# A Minibinder on the Helical Face of a Death Effector Domain

The surface this binder covers is a largely helical patch, with a hydrophobic center bordered by serines and charged side chains. It belongs to the death effector domain (DED) of CASP8 and FADD-like apoptosis regulator from Pongo abelii.

Target sequence: DYRVLMAEIGEDLDKSDVSSLIFLMKDYMGRGKISKEKSFLDLVVELEKLNLVAPDQLDLLEKCLKNIHRIDLKTKIQK

Starting binder, 70 residues long: MSMEDKEKLINAANESPILVSKAMVKVLKAKGKPLAPKAYVKTKEEALNVLIELDDDDQYDVIDAIDDLQ

The two are predicted to dock like this:
């Protein structure tokens, strides 16, 4: 299940991983939409609102996970 | 800013948050930015949180400052 997968990824990410993802994704979200206190799931919801993430559109998330050196989580998405 | 340049800053924060802090303080103080006091950080997460608030020009200058401080 897509929601379960997102929740599992969020559990594996520490706070610095989430901060890294926010740092990478701010260009896609615009500077005024960045919140330092967002969880991974909150970030996913914001990206879904922007049509950048969907159950059948996970390539941005995979690229970002690779760039923060969490290839293990990128691989988990690809399954 | 490119994903490659952002990766450089993420890698620097992973390796030495203190170095990144010194670089951010140097850049922000030189430009008189009000964010400078917040750049005194000790952890990777704290460093990334300040980096998020920098504009692209400041981020490029931080990369240069990191190179200079090494």
């Amino acid at each position: 299940d897509y929601r379960v997968l997102m929740a599992e990824i969020g559990e594996d990410l520490d706070k610095s991983d989430v901060s890294s993802l926010i740092f990478l994704m701010k260009d896609y979200m615009g500077r005024g939409k960045i919140s330092k206190e967002k969880s991974f799931l909150d970030l996913v919801v914001e990206l879904e609102k922007l049509n950048l993430v969907a159950p059948d559109q996970l390539d941005l998330l995979e690229k970002c996970l690779k760039n923060i050196h969490r290839i293990d989580l990128k691989t988990k998405i690809q399954k | 800013m490119s994903m490659e340049d952002k990766e450089k800053l993420i890698n620097a924060a992973n390796e030495s948050p203190i170095l990144v802090s010194k670089a951010m303080v140097k850049v922000l103080k030189a430009k008189g930015k009000p964010l400078a006091p917040k750049a005194y950080v000790k952890t990777k997460e704290e460093a990334l949180n300040v980096l998020i608030e920098l504009d692209d020009d400041d981020q490029y200058d931080v990369i240069d400052a990191i190179d200079d401080l090494q």

Binder helices 1, 4 and 5 gather around target Phe23, touching it through Lys6, Leu9, Ile10, Leu51, Ile52 and Gln59. Every substitution below is made in the binder. All structures and outcomes are computed predictions, not laboratory measurements.

## Glu53→Asp

Does shortening an acidic side chain in helix 4 matter? Glu53→Asp is computed to be unfavorable and is dropped. Glu53 only grazes target Lys36, and the variant cannot be placed reliably on the target, so the contacts leave the loss unexplained.

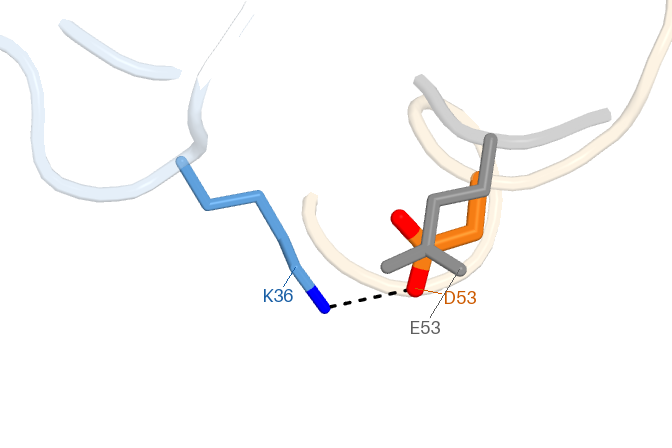
Glu53→Asp beside target Lys36, with the old side chain gray, the new one orange and the target blue. Only one of the repeated predictions is pictured each time, with dashes for its possible hydrogen bonds; the discussion ignores those that don't recur across predictions.

## Lys6→Leu

What happens when a helix 1 lysine becomes leucine? With Lys6→Leu, predicted affinity decreases, so lysine stays. Lys6 lies against target Phe23 and Leu24, hydrogen-bonds to the Phe23 backbone and forms a salt bridge with target Asp27. The variant's position is uncertain, but leucine can make neither polar interaction, which may explain the cost.

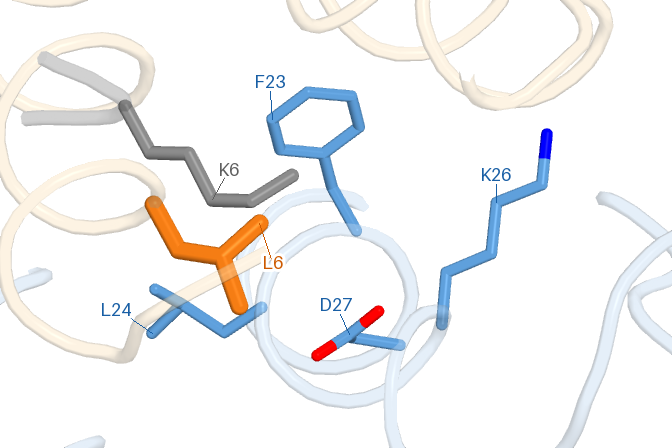
Lys6→Leu with target Phe23, Leu24, Lys26 and Asp27.

## Leu48→Met

How does an unbranched side chain fare in place of this helix 4 leucine? Leu48→Met is predicted to improve binding and is carried forward. Leucine rests on target Ser19 and Ser20, while methionine keeps both and also reaches Phe23. Its longer, flexible chain probably suits the aromatic ring.

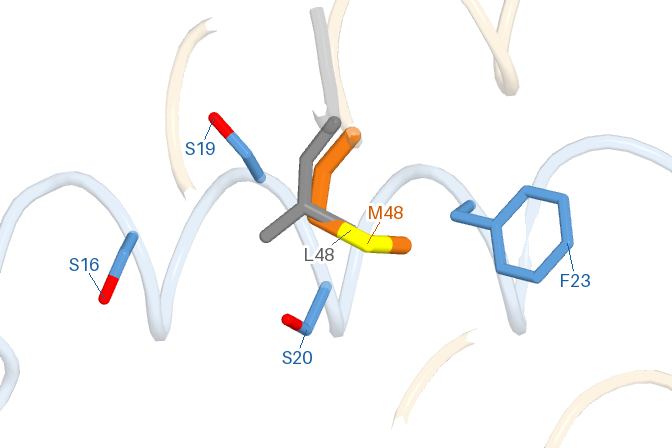
Leu48→Met with target Ser16, Ser19, Ser20 and Phe23.

## Gln59→Leu

What follows from replacing an amide with hydrocarbon in helix 5? Gln59→Leu is computed to be favorable and joins Met48 in the best design so far. Both side chains touch target Phe23, but leucine plausibly makes the better nonpolar neighbor. The gain comes even though binder Met48 loses contact with target Ser20.

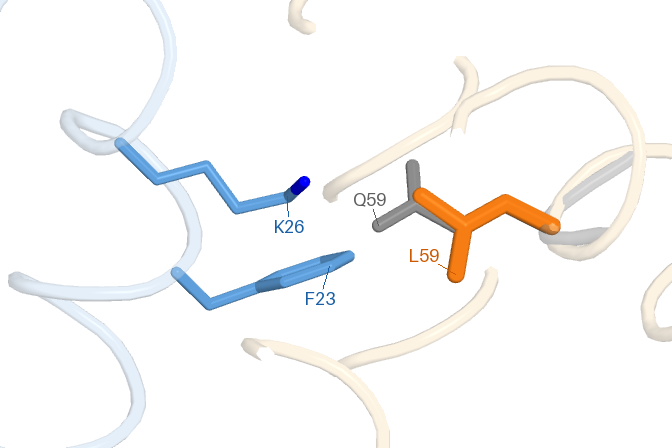
Gln59→Leu with target Phe23 and Lys26.

## Leu51→Ala

How much does size count at this helix 4 position? Leu51→Ala is predicted to be tolerated, with no clear gain, so leucine stays. Alanine still touches target Phe23, suggesting that leucine's extra bulk contributes little.

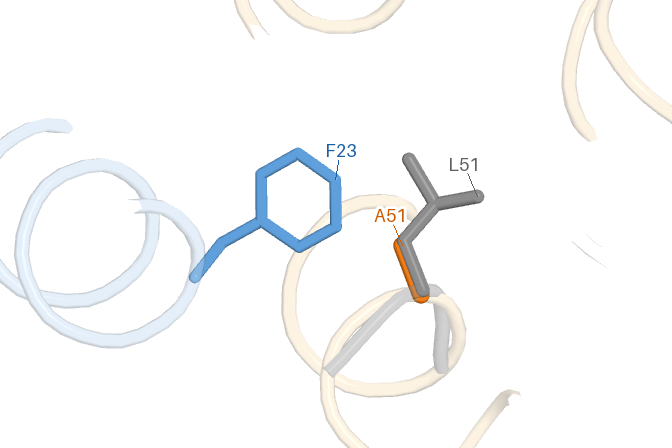
Leu51→Ala with target Phe23.

## Lys6→Phe

Can an aromatic ring stand in for lysine in helix 1? Lys6→Phe is predicted to be severely damaging and is discarded. In the best design so far, lysine hydrogen-bonds to the backbone of target Leu24 and pairs with Asp27. No dependable arrangement emerges for the variant, but phenylalanine, like leucine, lacks the charged tip this site seems to need.

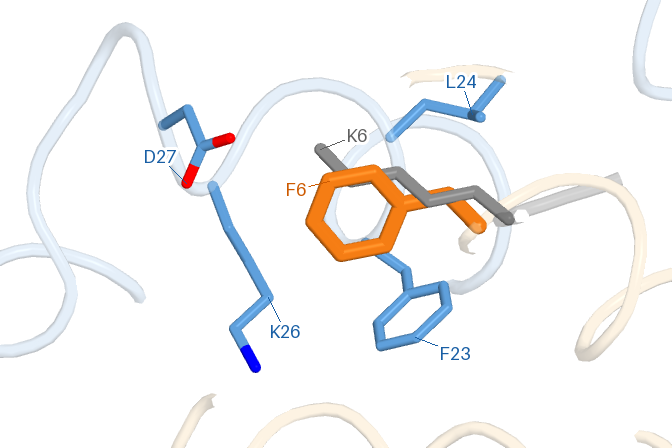
Lys6→Phe with target Phe23, Leu24, Lys26 and Asp27.

## Leu9→Trp

What does a much larger side chain do one turn along helix 1? Predicted affinity decreases sharply with Leu9→Trp, and leucine is retained. Leu9 sits against target Phe23. Tryptophan may crowd that spot, though the variant's placement is too uncertain to show it.

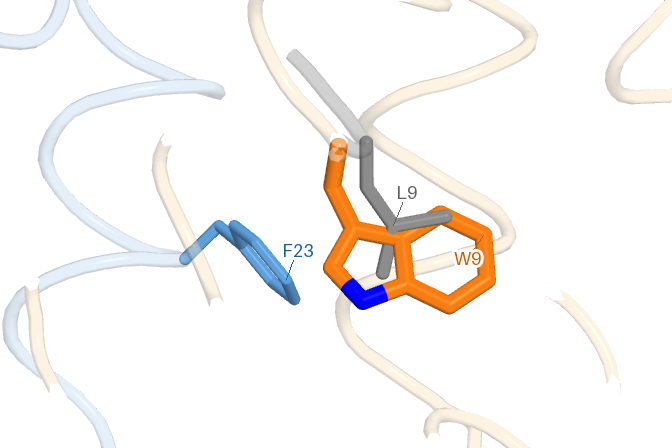
Leu9→Trp with target Phe23.

## Met1→Lys

How does a positive side chain behave at the binder's N-terminus? Met1→Lys is predicted to impair binding and is not kept. Methionine brushes target Asp27, whereas lysine finds no lasting partner. Binder Ser2 gains a hydrogen bond to target Asp27, binder Ile10 reaches target Ile68, and binder Lys6 shifts its hydrogen bond from the target's Leu24 backbone to that of Phe23. None of this clearly explains the decline.

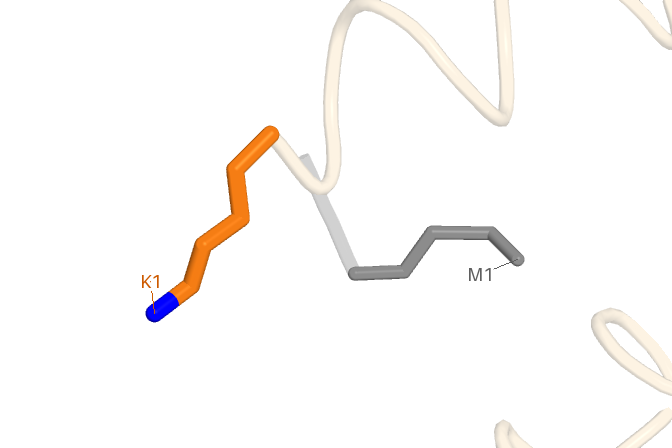
Met1→Lys, with the old binder laid onto the new pose and no target residue near enough to draw.

## Met1→His

And histidine in the same place? Met1→His is also computed to be unfavorable, so methionine remains. Histidine likewise only skims target Asp27. The binder's Lys6 and Ile10 changes recur, and its Met48 regains target Ser20. Again the contacts offer no clear cause.

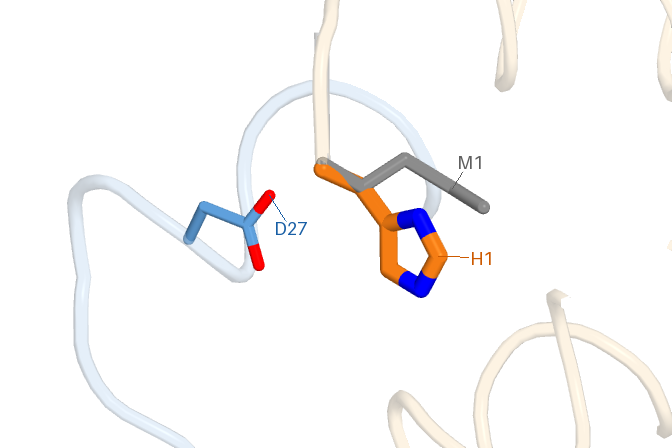
Met1→His with target Asp27.

## Asp55→Glu

What comes of lengthening an acid in the loop before helix 5? Asp55→Glu leaves predicted affinity essentially unchanged and is not adopted. Aspartate has no stable target contact, while glutamate forms a salt bridge with target Arg31. Binder Ile10 and Asn11 also add packing against target Ile68 and His69, respectively. Competition from water may leave such a peripheral charge pair worth little.

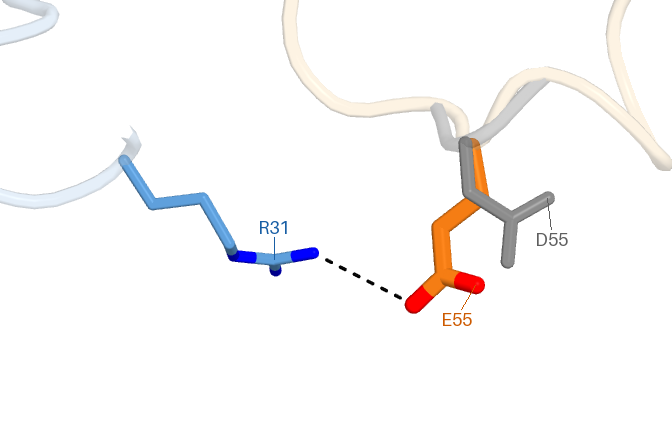
Asp55→Glu with target Arg31.

## Asp56→Lys

What does reversing a charge in helix 5 do? Asp56→Lys is predicted to be damaging and is set aside. Asp56 sits near the similarly charged target Asp27, and lysine turns that apparent repulsion into a salt bridge. The contacts therefore do not explain the outcome. Perhaps aspartate stabilizes the start of its own helix, as it often does in proteins.

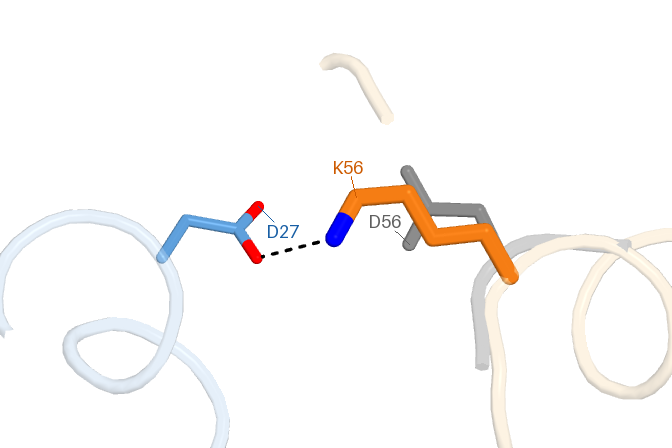
Asp56→Lys with target Asp27.

## Glu7→His

How does histidine compare with glutamate in helix 1? Predicted affinity decreases with Glu7→His, so glutamate stays. Glu7 lightly touches target Asn67 and His69, while histidine lies against Asn67 and hydrogen-bonds to its side chain and backbone. Other contacts form too, but binder Met3 loses target Lys63. Whether that loss is responsible is unclear.

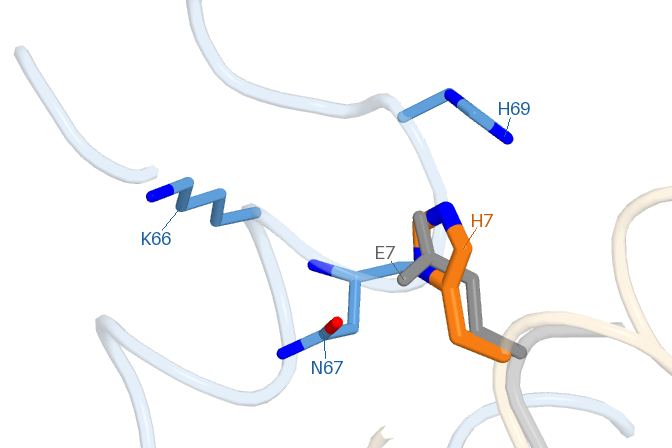
Glu7→His with target Lys66, Asn67 and His69.

## Ile10→Trp

Is there room for tryptophan at position 10 of helix 1? Ile10→Trp is predicted to be tolerated but brings no advantage, and isoleucine is retained. Isoleucine covers target Ser20, Phe23 and Leu24. Tryptophan hydrogen-bonds to Ser20 and trades the other two for target Ile68 and His69. Elsewhere, binder Met1 and Glu7 gain hydrogen bonds while Met3, Asn11 and Lys44 lose contacts, so the changes may cancel.

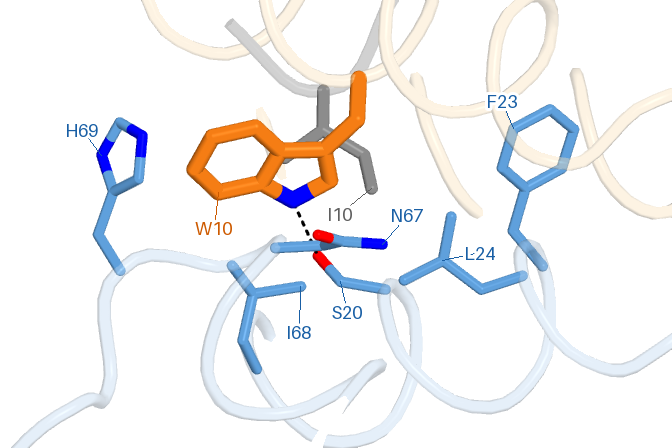
Ile10→Trp with target Ser20, Phe23, Leu24, Ile68 and His69.

## Met3→Trp

What about tryptophan near the start of that helix? Met3→Trp is computed to be neutral and is not carried forward. Methionine contacts target Leu24 and Lys63, and tryptophan extends the patch to Leu60, Cys64 and Asn67. Covering more surface here apparently adds little.

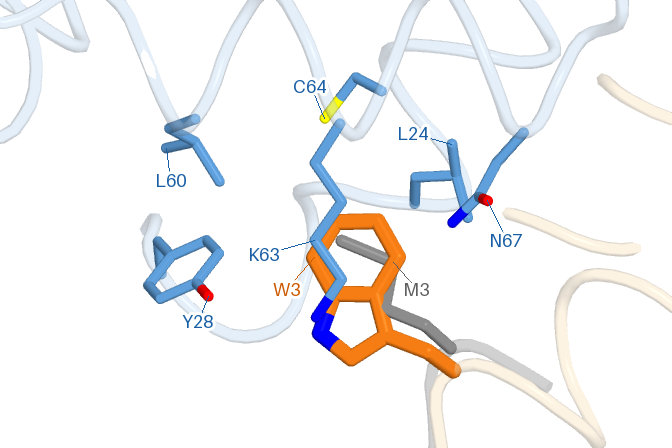
Met3→Trp with target Leu24, Leu60, Lys63, Cys64 and Asn67.

## Asn11→Thr

Does exchanging one small polar residue for another in helix 1 make a difference? Asn11→Thr is predicted to be advantageous and enters the best design so far. Both residues hydrogen-bond to target His69. With threonine, binder Glu7 also bonds to that histidine, binder Ile10 meets target Ile68, and binder Met48 recovers target Ser20. The helix may sit better, although the latter two contacts also appear in unfavorable variants.

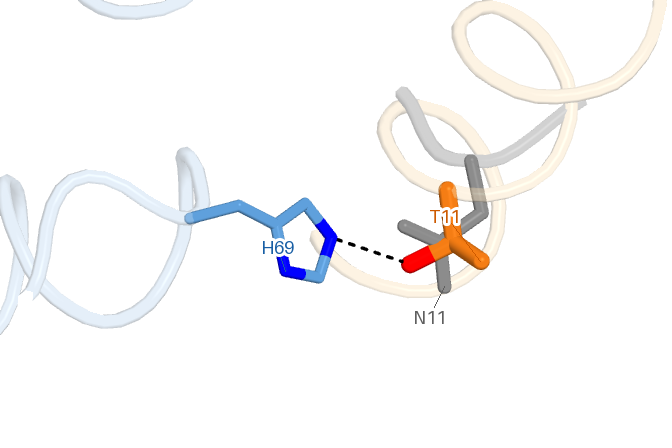
Asn11→Thr with target His69.

## Ile52→Leu

What if a helix 4 side chain keeps its size but moves its branch? Ile52→Leu is predicted to impair binding greatly and is rejected. Isoleucine fits against target Ser19, Ile22 and Phe23, and its backbone hydrogen-bonds to target Lys26. Leucine keeps only Ile22 and Phe23. Binder Met3, Glu7 and Met48 also lose contacts, though binder Lys44 gains a salt bridge with target Asp17. Isoleucine's shape probably helps seat the whole binder.

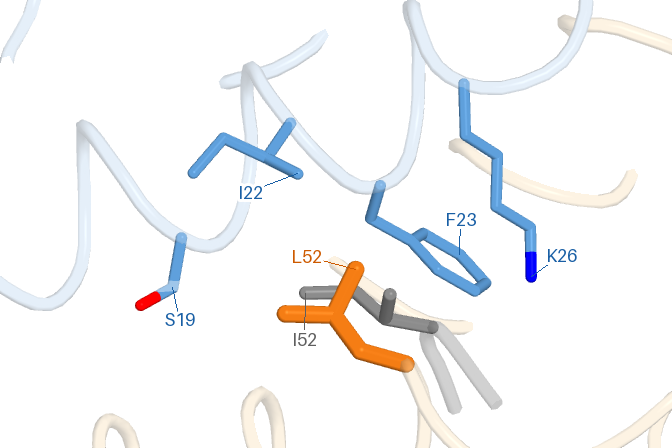
Ile52→Leu with target Ser19, Ile22, Phe23 and Lys26.

## Leu48→Met, Gln59→Leu and Asn11→Thr together

The best design overall carries these three substitutions. Its predicted affinity increases greatly over the start, and its interface is modelled with moderate confidence.

Final sequence: MSMEDKEKLITAANESPILVSKAMVKVLKAKGKPLAPKAYVKTKEEAMNVLIELDDDDLYDVIDAIDDLQ

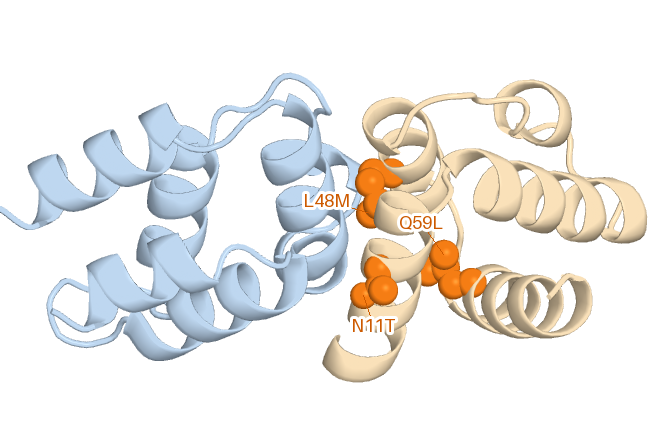
The final complex, with the target pale blue, the binder pale orange and the substituted side chains Thr11, Met48 and Leu59 as orange spheres.

What, then, does this target want? The predictions favor a fitted nonpolar collar around target Phe23, built from binder Leu9, Ile10, flexible Met48, β-branched Ile52 and Leu59, with either leucine or alanine at position 51. At the rim, they favor binder Lys6 for target Asp27 and the nearby backbone, and small, polar Thr11 for target His69.

They disfavor hydrophobic replacements for binder Lys6, tryptophan at position 9 and leucine at 52, and they prefer binder Met1, Glu7, Glu53 and Asp56 to the alternatives tried. Extra salt bridges, hydrogen bonds or bulk at the edge do not by themselves improve predicted binding.